# Side-chain changes in a minibinder against an Escherichia SDR family oxidoreductase

Target, an SDR family oxidoreductase from Escherichia: MLMKVRINSYIINTAGVLIKKPIDALTFNEVNSLIGINYVGAVNIAIAAKKYLKKSSGMLLNFTSSSYTRGRSYYALYSSSKAAIVNFTQAIAEEWTSDNIKVNCINPERTATPMRTSNFGVEPSDLLLDPKDVALTSLKVLGSNRTGLIVDIRKDGR

Starting binder, 69 residues: SNIVIEQYGNVYVIRFDPSDTDDLKEVAGKILEAAYNVMDPDDREAFLEAVKDVDLDEVVAEFRKELSN

Predicted structure:
């Protein structure tokens, strides 16, 4: 899986399967796929990567989503899997301090999901996350020696 | 260049030189890919369109300026 690398080694987990439907409409395969890819995959990647990150004093970077702080209708498994990644990130960042491994998480957050019934007005491009902010903030995390961060990247003026 | 990127499904294993501007631009591109993959599908098309307007040289220059200060 990993090459032996110098101290600037990074592993970026990009898993993000989203299935938006009522909880009772999910199939067995959809449940297993979502949890398996989003959460179990992240756990397995961390376990497999530890030896190489220890050798390189590297960083594991996970991605979560805006729904990690609060579950929302039709997002029950997605939001909970992303909340699990946040909690997992915090736990292993603490465990791996003695190994000089950094573990951080990026939330490319929007203001609100469309599934909230309170938002009948403007959707959309006005609330959309600026890719420049995503790139810049994430580079800052990669370039830091910080660990255990859950970094929320938000559109200005929400 | 100095960058090495390997992809294993939804995982990027990256080694790069943080002092190299071209390496930073390539890493920024992978970060934007990662954000695209985790966002709501309803937002992906608009986000991808907005990415076309991103000047990665400007992003890296701004990053370096903040790092130096």

The site has two parts. The target strand running from N8 to N13 pairs with the binder's second strand. Beside it, the binder's three helices cover a largely nonpolar surface that includes target F63, P108 and the helix beginning at P131, with basic residues at its edges.

All structures and binding outcomes here are computed, and none is measured. Each trial alters the reference, meaning the best design so far, which at first is the starting binder.

## Trial 1: V11→Q

The V11→Q mutant is predicted to bind about as well as the reference. On the binder's second strand, valine rests against target I45. Glutamine keeps that contact, reaches target N13 and G41, and hydrogen-bonds to the backbone of target I37. The new bond may merely repay the cost of removing water from the amide. Valine stays.

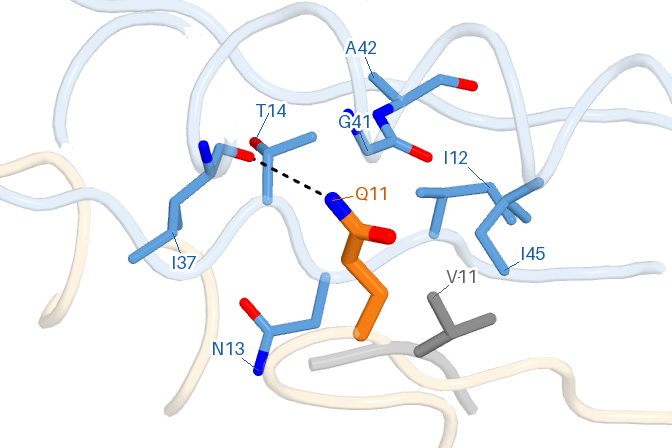
V11→Q beside target N13, I37, G41 and I45, with the old side chain gray, the new one orange and target residues blue. The close-ups each come from a single predicted structure, whose polar contacts are dashed; the description keeps to bonds found in a majority of the models.

## Trial 2: L24→F

With L24→F introduced, predicted affinity falls. Leucine and phenylalanine alike only graze target L139 from the binder's first helix, so the contacts do not explain the loss. Leucine stays.

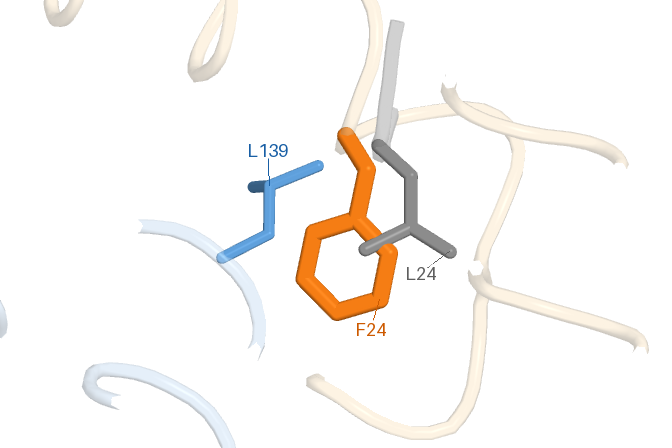
L24→F near target L139.

## Trial 3: I31→R

The computed effect of I31→R on binding is strongly negative. Isoleucine, in the first helix, sits against target V134, S138 and L139. Arginine hydrogen-bonds to target S138 but trades the other contacts for target I12 and F63. Burying a charge in these nonpolar surroundings probably costs far more than the bond returns. The change is dropped.

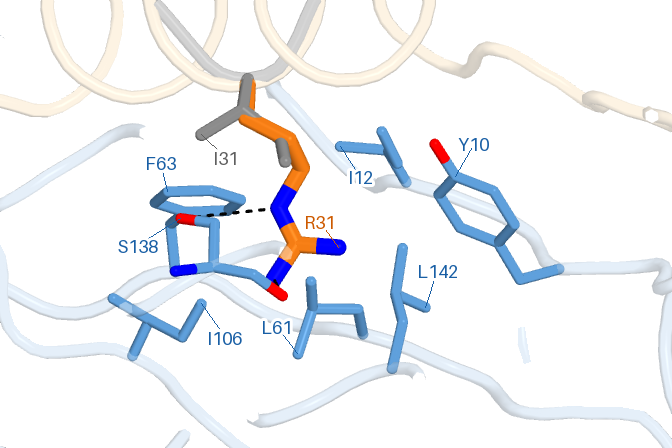
I31→R among target I12, F63, S138 and L142.

## Trial 4: F16→Q

The F16→Q mutation is predicted to compromise affinity. Phenylalanine, on the second strand, lies against target Y10, whereas glutamine only brushes target S9. Binder D17 gains a salt bridge to target R6, but this apparently cannot replace nonpolar contact with the tyrosine ring. Glutamine is not kept.

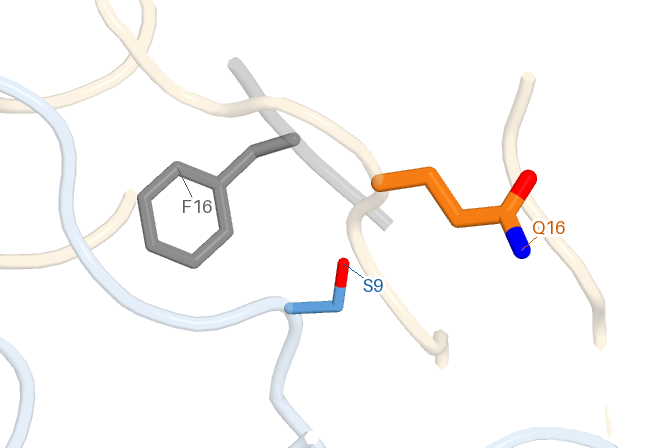
F16→Q near target S9, with the old binder laid onto the new pose.

## Trial 5: F16→M

The F16→M mutant should, by prediction, bind more avidly than the reference. Methionine preserves the contact with target Y10, and its backbone now hydrogen-bonds to that of target N8, although binder V27 loses target L139. A flexible nonpolar side chain plausibly lets the strands pair further while still covering the ring, which glutamine fails to do. This design becomes the reference.

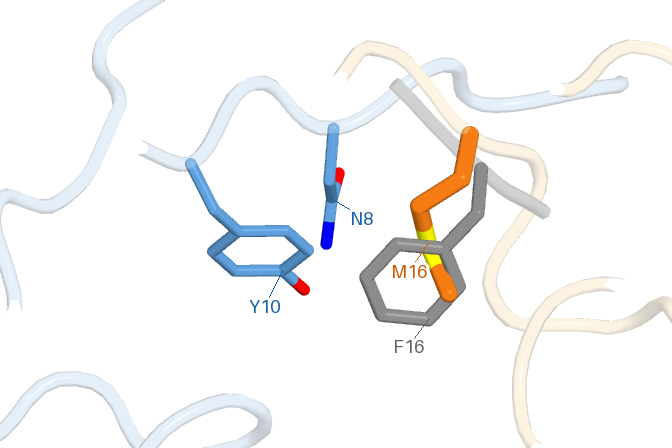
F16→M beside target N8 and Y10.

## Trial 6: V13→G/P18→R

With V13→G/P18→R introduced, modelled affinity drops. Valine in the second strand contacts target I11, and proline in the following loop contacts target R6 and N8. Glycine and arginine make only glancing contacts, and binder Y12 and I14 lose packing along the target strand. Glycine's poor fit to β structure could be responsible, as could arginine near the target's basic R6. Neither is kept.

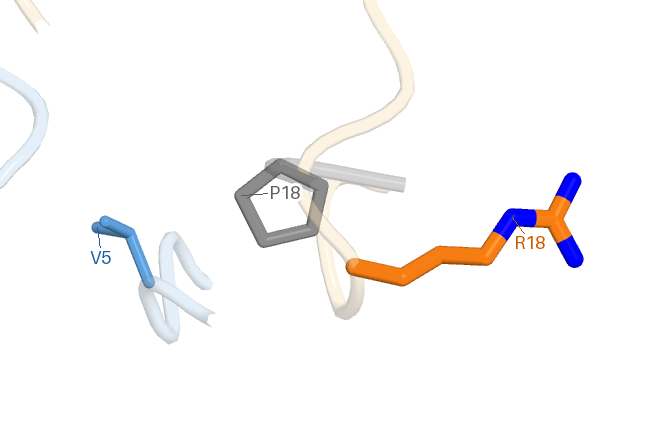
P18→R near target V5, with the old binder laid onto the new pose.

## Trial 7: N37→D

The predicted effect of N37→D is roughly neutral. Asparagine, in the first helix, hydrogen-bonds to the backbone of target T14. Aspartate, which lacks the amide donor, loses that bond, while binder N10 and Y12 gain packing on the target strand and its adjoining loop. The bond seems dispensable, but the reference stands.

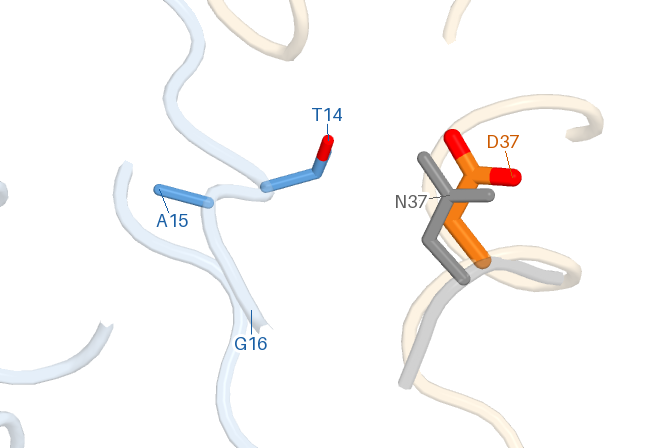
N37→D beside target T14, A15 and G16.

## Trial 8: D42→E

The D42→E mutation is expected to spare affinity. In the second helix, aspartate forms a salt bridge with target K20. The longer glutamate pairs with target R72 and R110 instead, and binder D40 loses its hydrogen bond to target Y75. This basic edge appears to accept either acid. Aspartate stays.

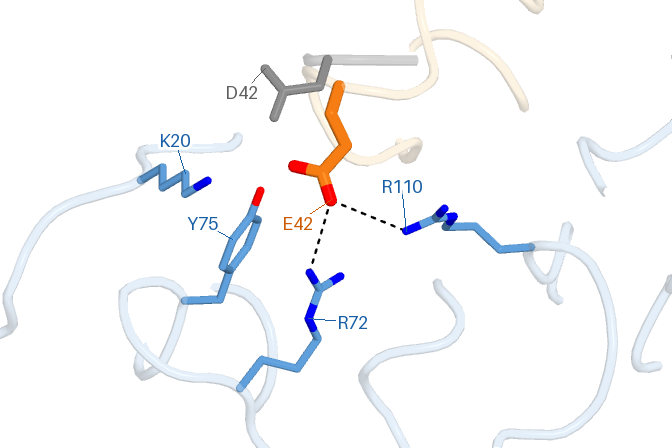
D42→E among target K20, R72, Y75 and R110.

## Trial 9: K65→E/L67→M

The K65→E/L67→M mutant is predicted to bind more tightly than the reference. Both positions lie in the third helix, where neither original residue has a lasting target contact. Glutamate has none either, methionine skims target K140 and G143, and binder I31 gains target L142. Closer packing or a more negative charge near the target's lysines may help, but the contributions cannot be separated. Both changes enter the reference.

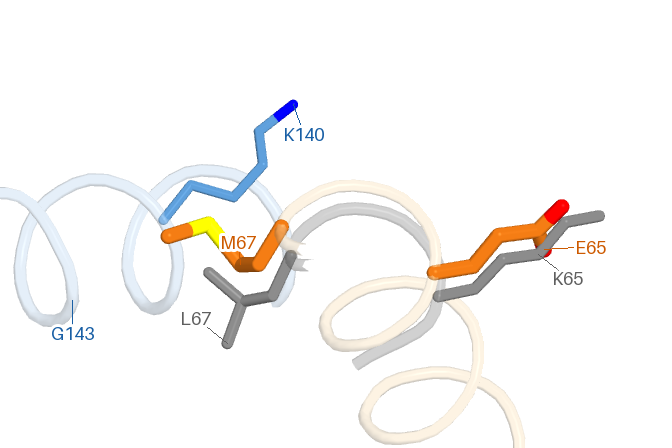
K65→E/L67→M with target K140 and G143.

## Trial 10: N10→F/V13→A

With N10→F/V13→A introduced, computed affinity holds about steady. In the loop before the second strand, phenylalanine retains asparagine's backbone hydrogen bonding to target T14 and contact with target A15, and adds target I37. Alanine gives up valine's packing against target I11 and Y52, and binder I31 loses target L142. Gain and loss may cancel. The reference is unchanged.

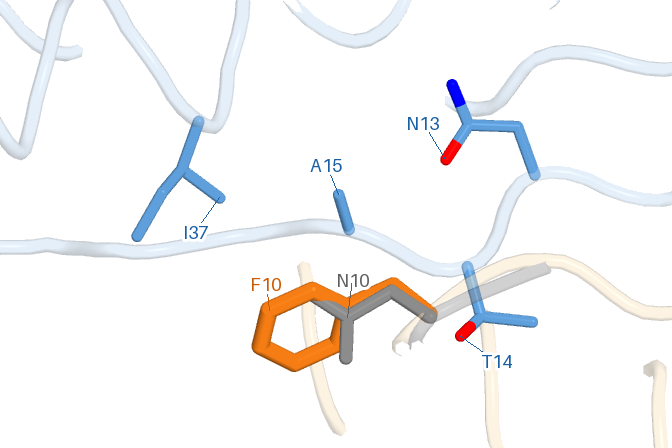
N10→F beside target N13, T14, A15 and I37.

## Trial 11: N10→I/F47→M

The modelled effect of N10→I/F47→M is severely negative. Methionine in the second helix contacts target P131, as phenylalanine does, but isoleucine loses the hydrogen bonding to target T14. The binder shifts, and its Y12 and M16 lose their backbone bonds to target I12 and N8. A β-branched residue may suit this loop poorly, though methionine could share the blame. Both are discarded.

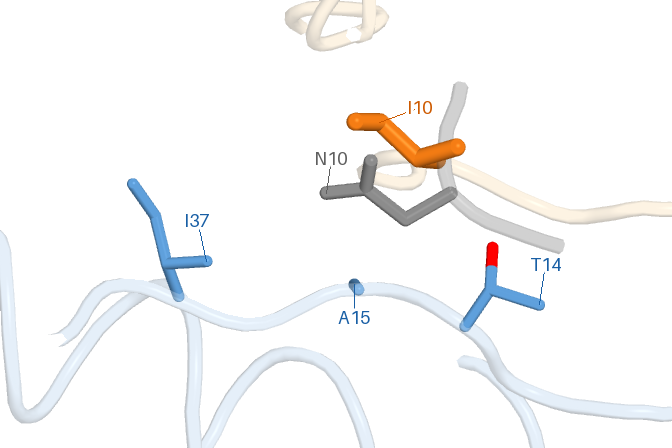
N10→I near target T14, A15 and I37.

## Trial 12: N10→Y/A35→V

The N10→Y/A35→V mutation is predicted to weaken binding. Tyrosine preserves the loop's contacts with target T14 and A15, and valine, like alanine, meets target P108 from the first helix. However, binder I31 loses target V134, L139 and L142. The bulkier valine may displace its helix, although it is not tested alone. The pair is dropped.

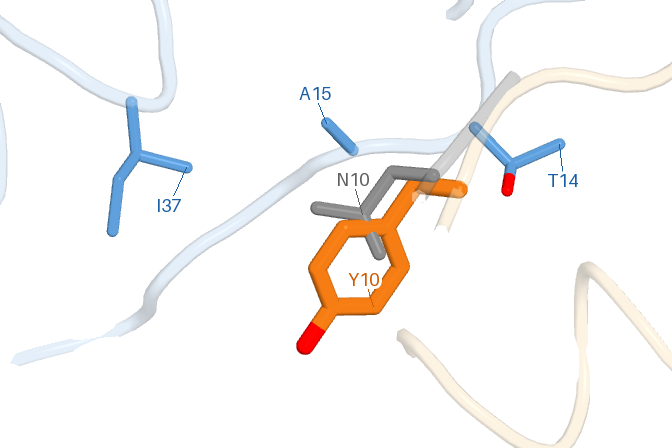
N10→Y beside target T14, A15 and I37.

## Trial 13: A35→G/E62→L

The A35→G/E62→L mutant is expected to bind less avidly than the reference. Without alanine's methyl group, position 35 scarcely reaches target P108. In the third helix, leucine keeps glutamate's contact with target L136 but cannot form its salt bridge to target K132. Either loss could matter, as could glycine's tendency to loosen a helix. Neither change is kept.

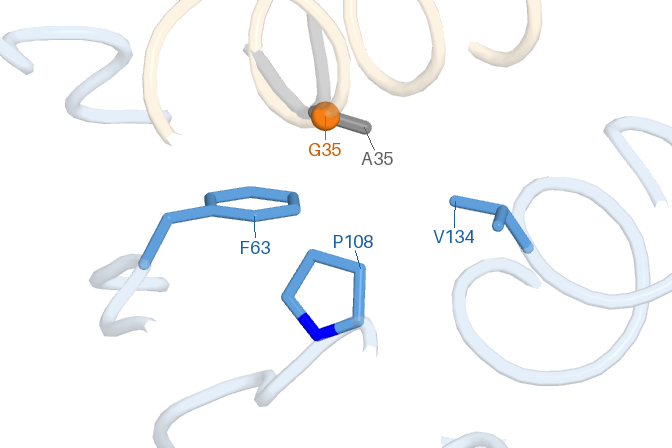
A35→G near target F63, P108 and V134.

## Trial 14: P18→Y/L24→I

With P18→Y/L24→I introduced, predicted affinity declines. Tyrosine exchanges proline's packing for contacts with target M3 and G143, a backbone bond to target R6 and a hydrogen bond to target Y10. Isoleucine settles against target L139, which leucine only grazes. Yet binder V59 loses target A135 and L136, and binder I31 loses target L142, suggesting that peripheral gains come at the expense of central packing. The reference stands.

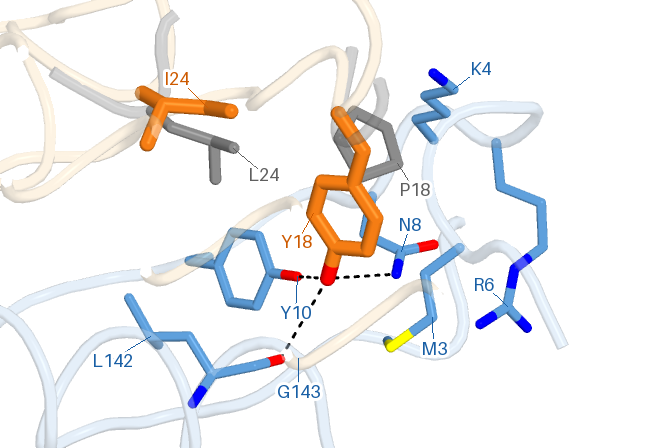
P18→Y/L24→I with target M3, R6, N8, Y10 and G143.

## Trial 15: R15→T

The computed effect of R15→T is negative. On the second strand, threonine retains arginine's contact with target I7 and adds a hydrogen bond to target S9. Elsewhere, binder I31, N37 and V38 lose target L142, T14 and K82, respectively. The local contacts do not account for the decline. Arginine stays.

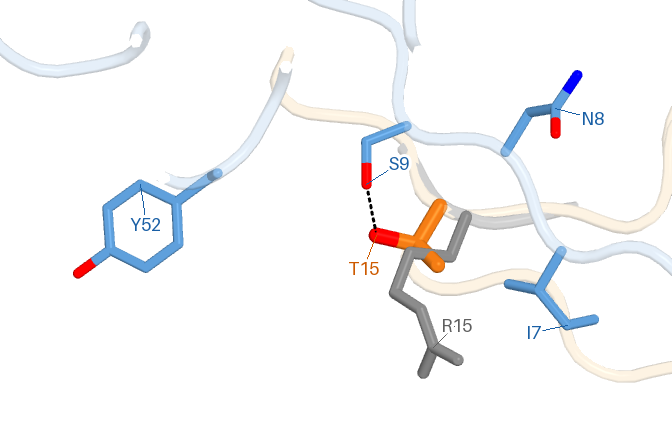
R15→T beside target I7, N8, S9 and Y52.

## Trial 16: A34→V/M67→F

The A34→V/M67→F mutation is predicted to compromise affinity badly. Valine in the first helix meets target T14 and F63, as alanine does, and phenylalanine leans on target G143, which methionine only skims. Binder I31 loses target V134, L139 and L142. This echoes trial 12 and suggests crowding beneath the first helix, though the phenylalanine may also contribute. Both changes are discarded.

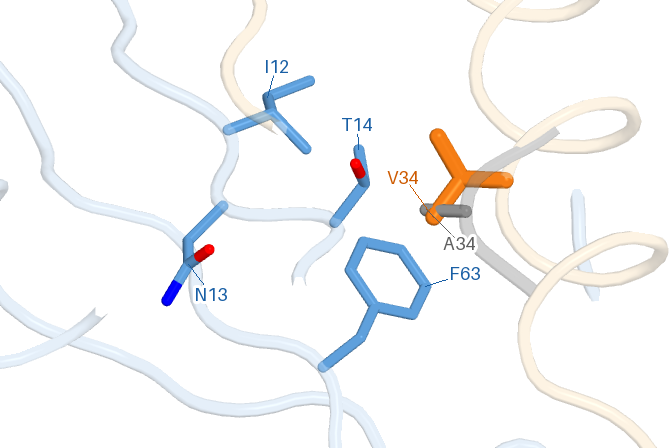
A34→V beside target I12, N13, T14 and F63.

## The resulting design

The best design is that of trial 9, which carries F16→M/K65→E/L67→M. It is predicted to bind better than the starting binder, and its interface is modelled with confidence.

Final sequence: SNIVIEQYGNVYVIRMDPSDTDDLKEVAGKILEAAYNVMDPDDREAFLEAVKDVDLDEVVAEFREEMSN

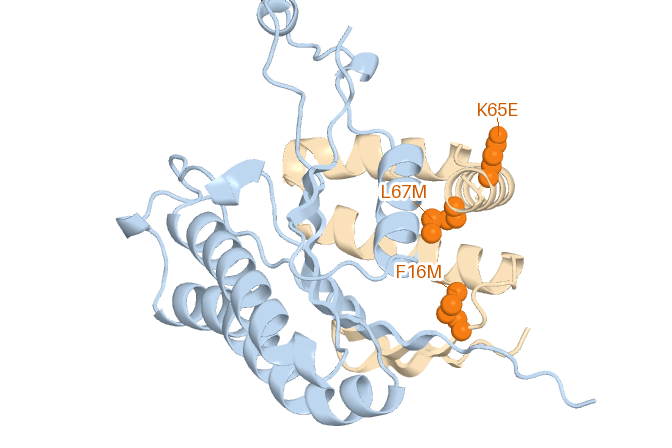
The final complex, with the target pale blue, the binder pale orange and the side chains that differ from the start as orange spheres.

## What the target wants from a binder

The predictions favor continuous backbone pairing, from binder positions 10, 12, 14 and 16 to target T14, I12, Y10 and N8. Position 16 needs a nonpolar side chain against target Y10, with methionine preferred to phenylalanine, and glutamine disfavored. Position 11 tolerates valine or glutamine.

On the helical side, they favor nonpolar I31 against target V134, S138, L139 and L142, with small alanines at 34 and 35, although the evidence for the alanines comes from paired changes. Binder L32, V38, F47, V59 and F63 complete the nonpolar face. Acids at binder 42, 43, 62 and 66 meet target K20, R110, K132 and K140, and E65 with M67 is favored as a pair.

The predictions argue against a charge at 31, phenylalanine at 24 and threonine at 15. More tentatively, they disfavor valine at 34 or 35, isoleucine at 10, glycine at 13 or 35, and replacing P18. An added hydrogen bond is no guarantee of better predicted binding, particularly when existing nonpolar contacts are lost.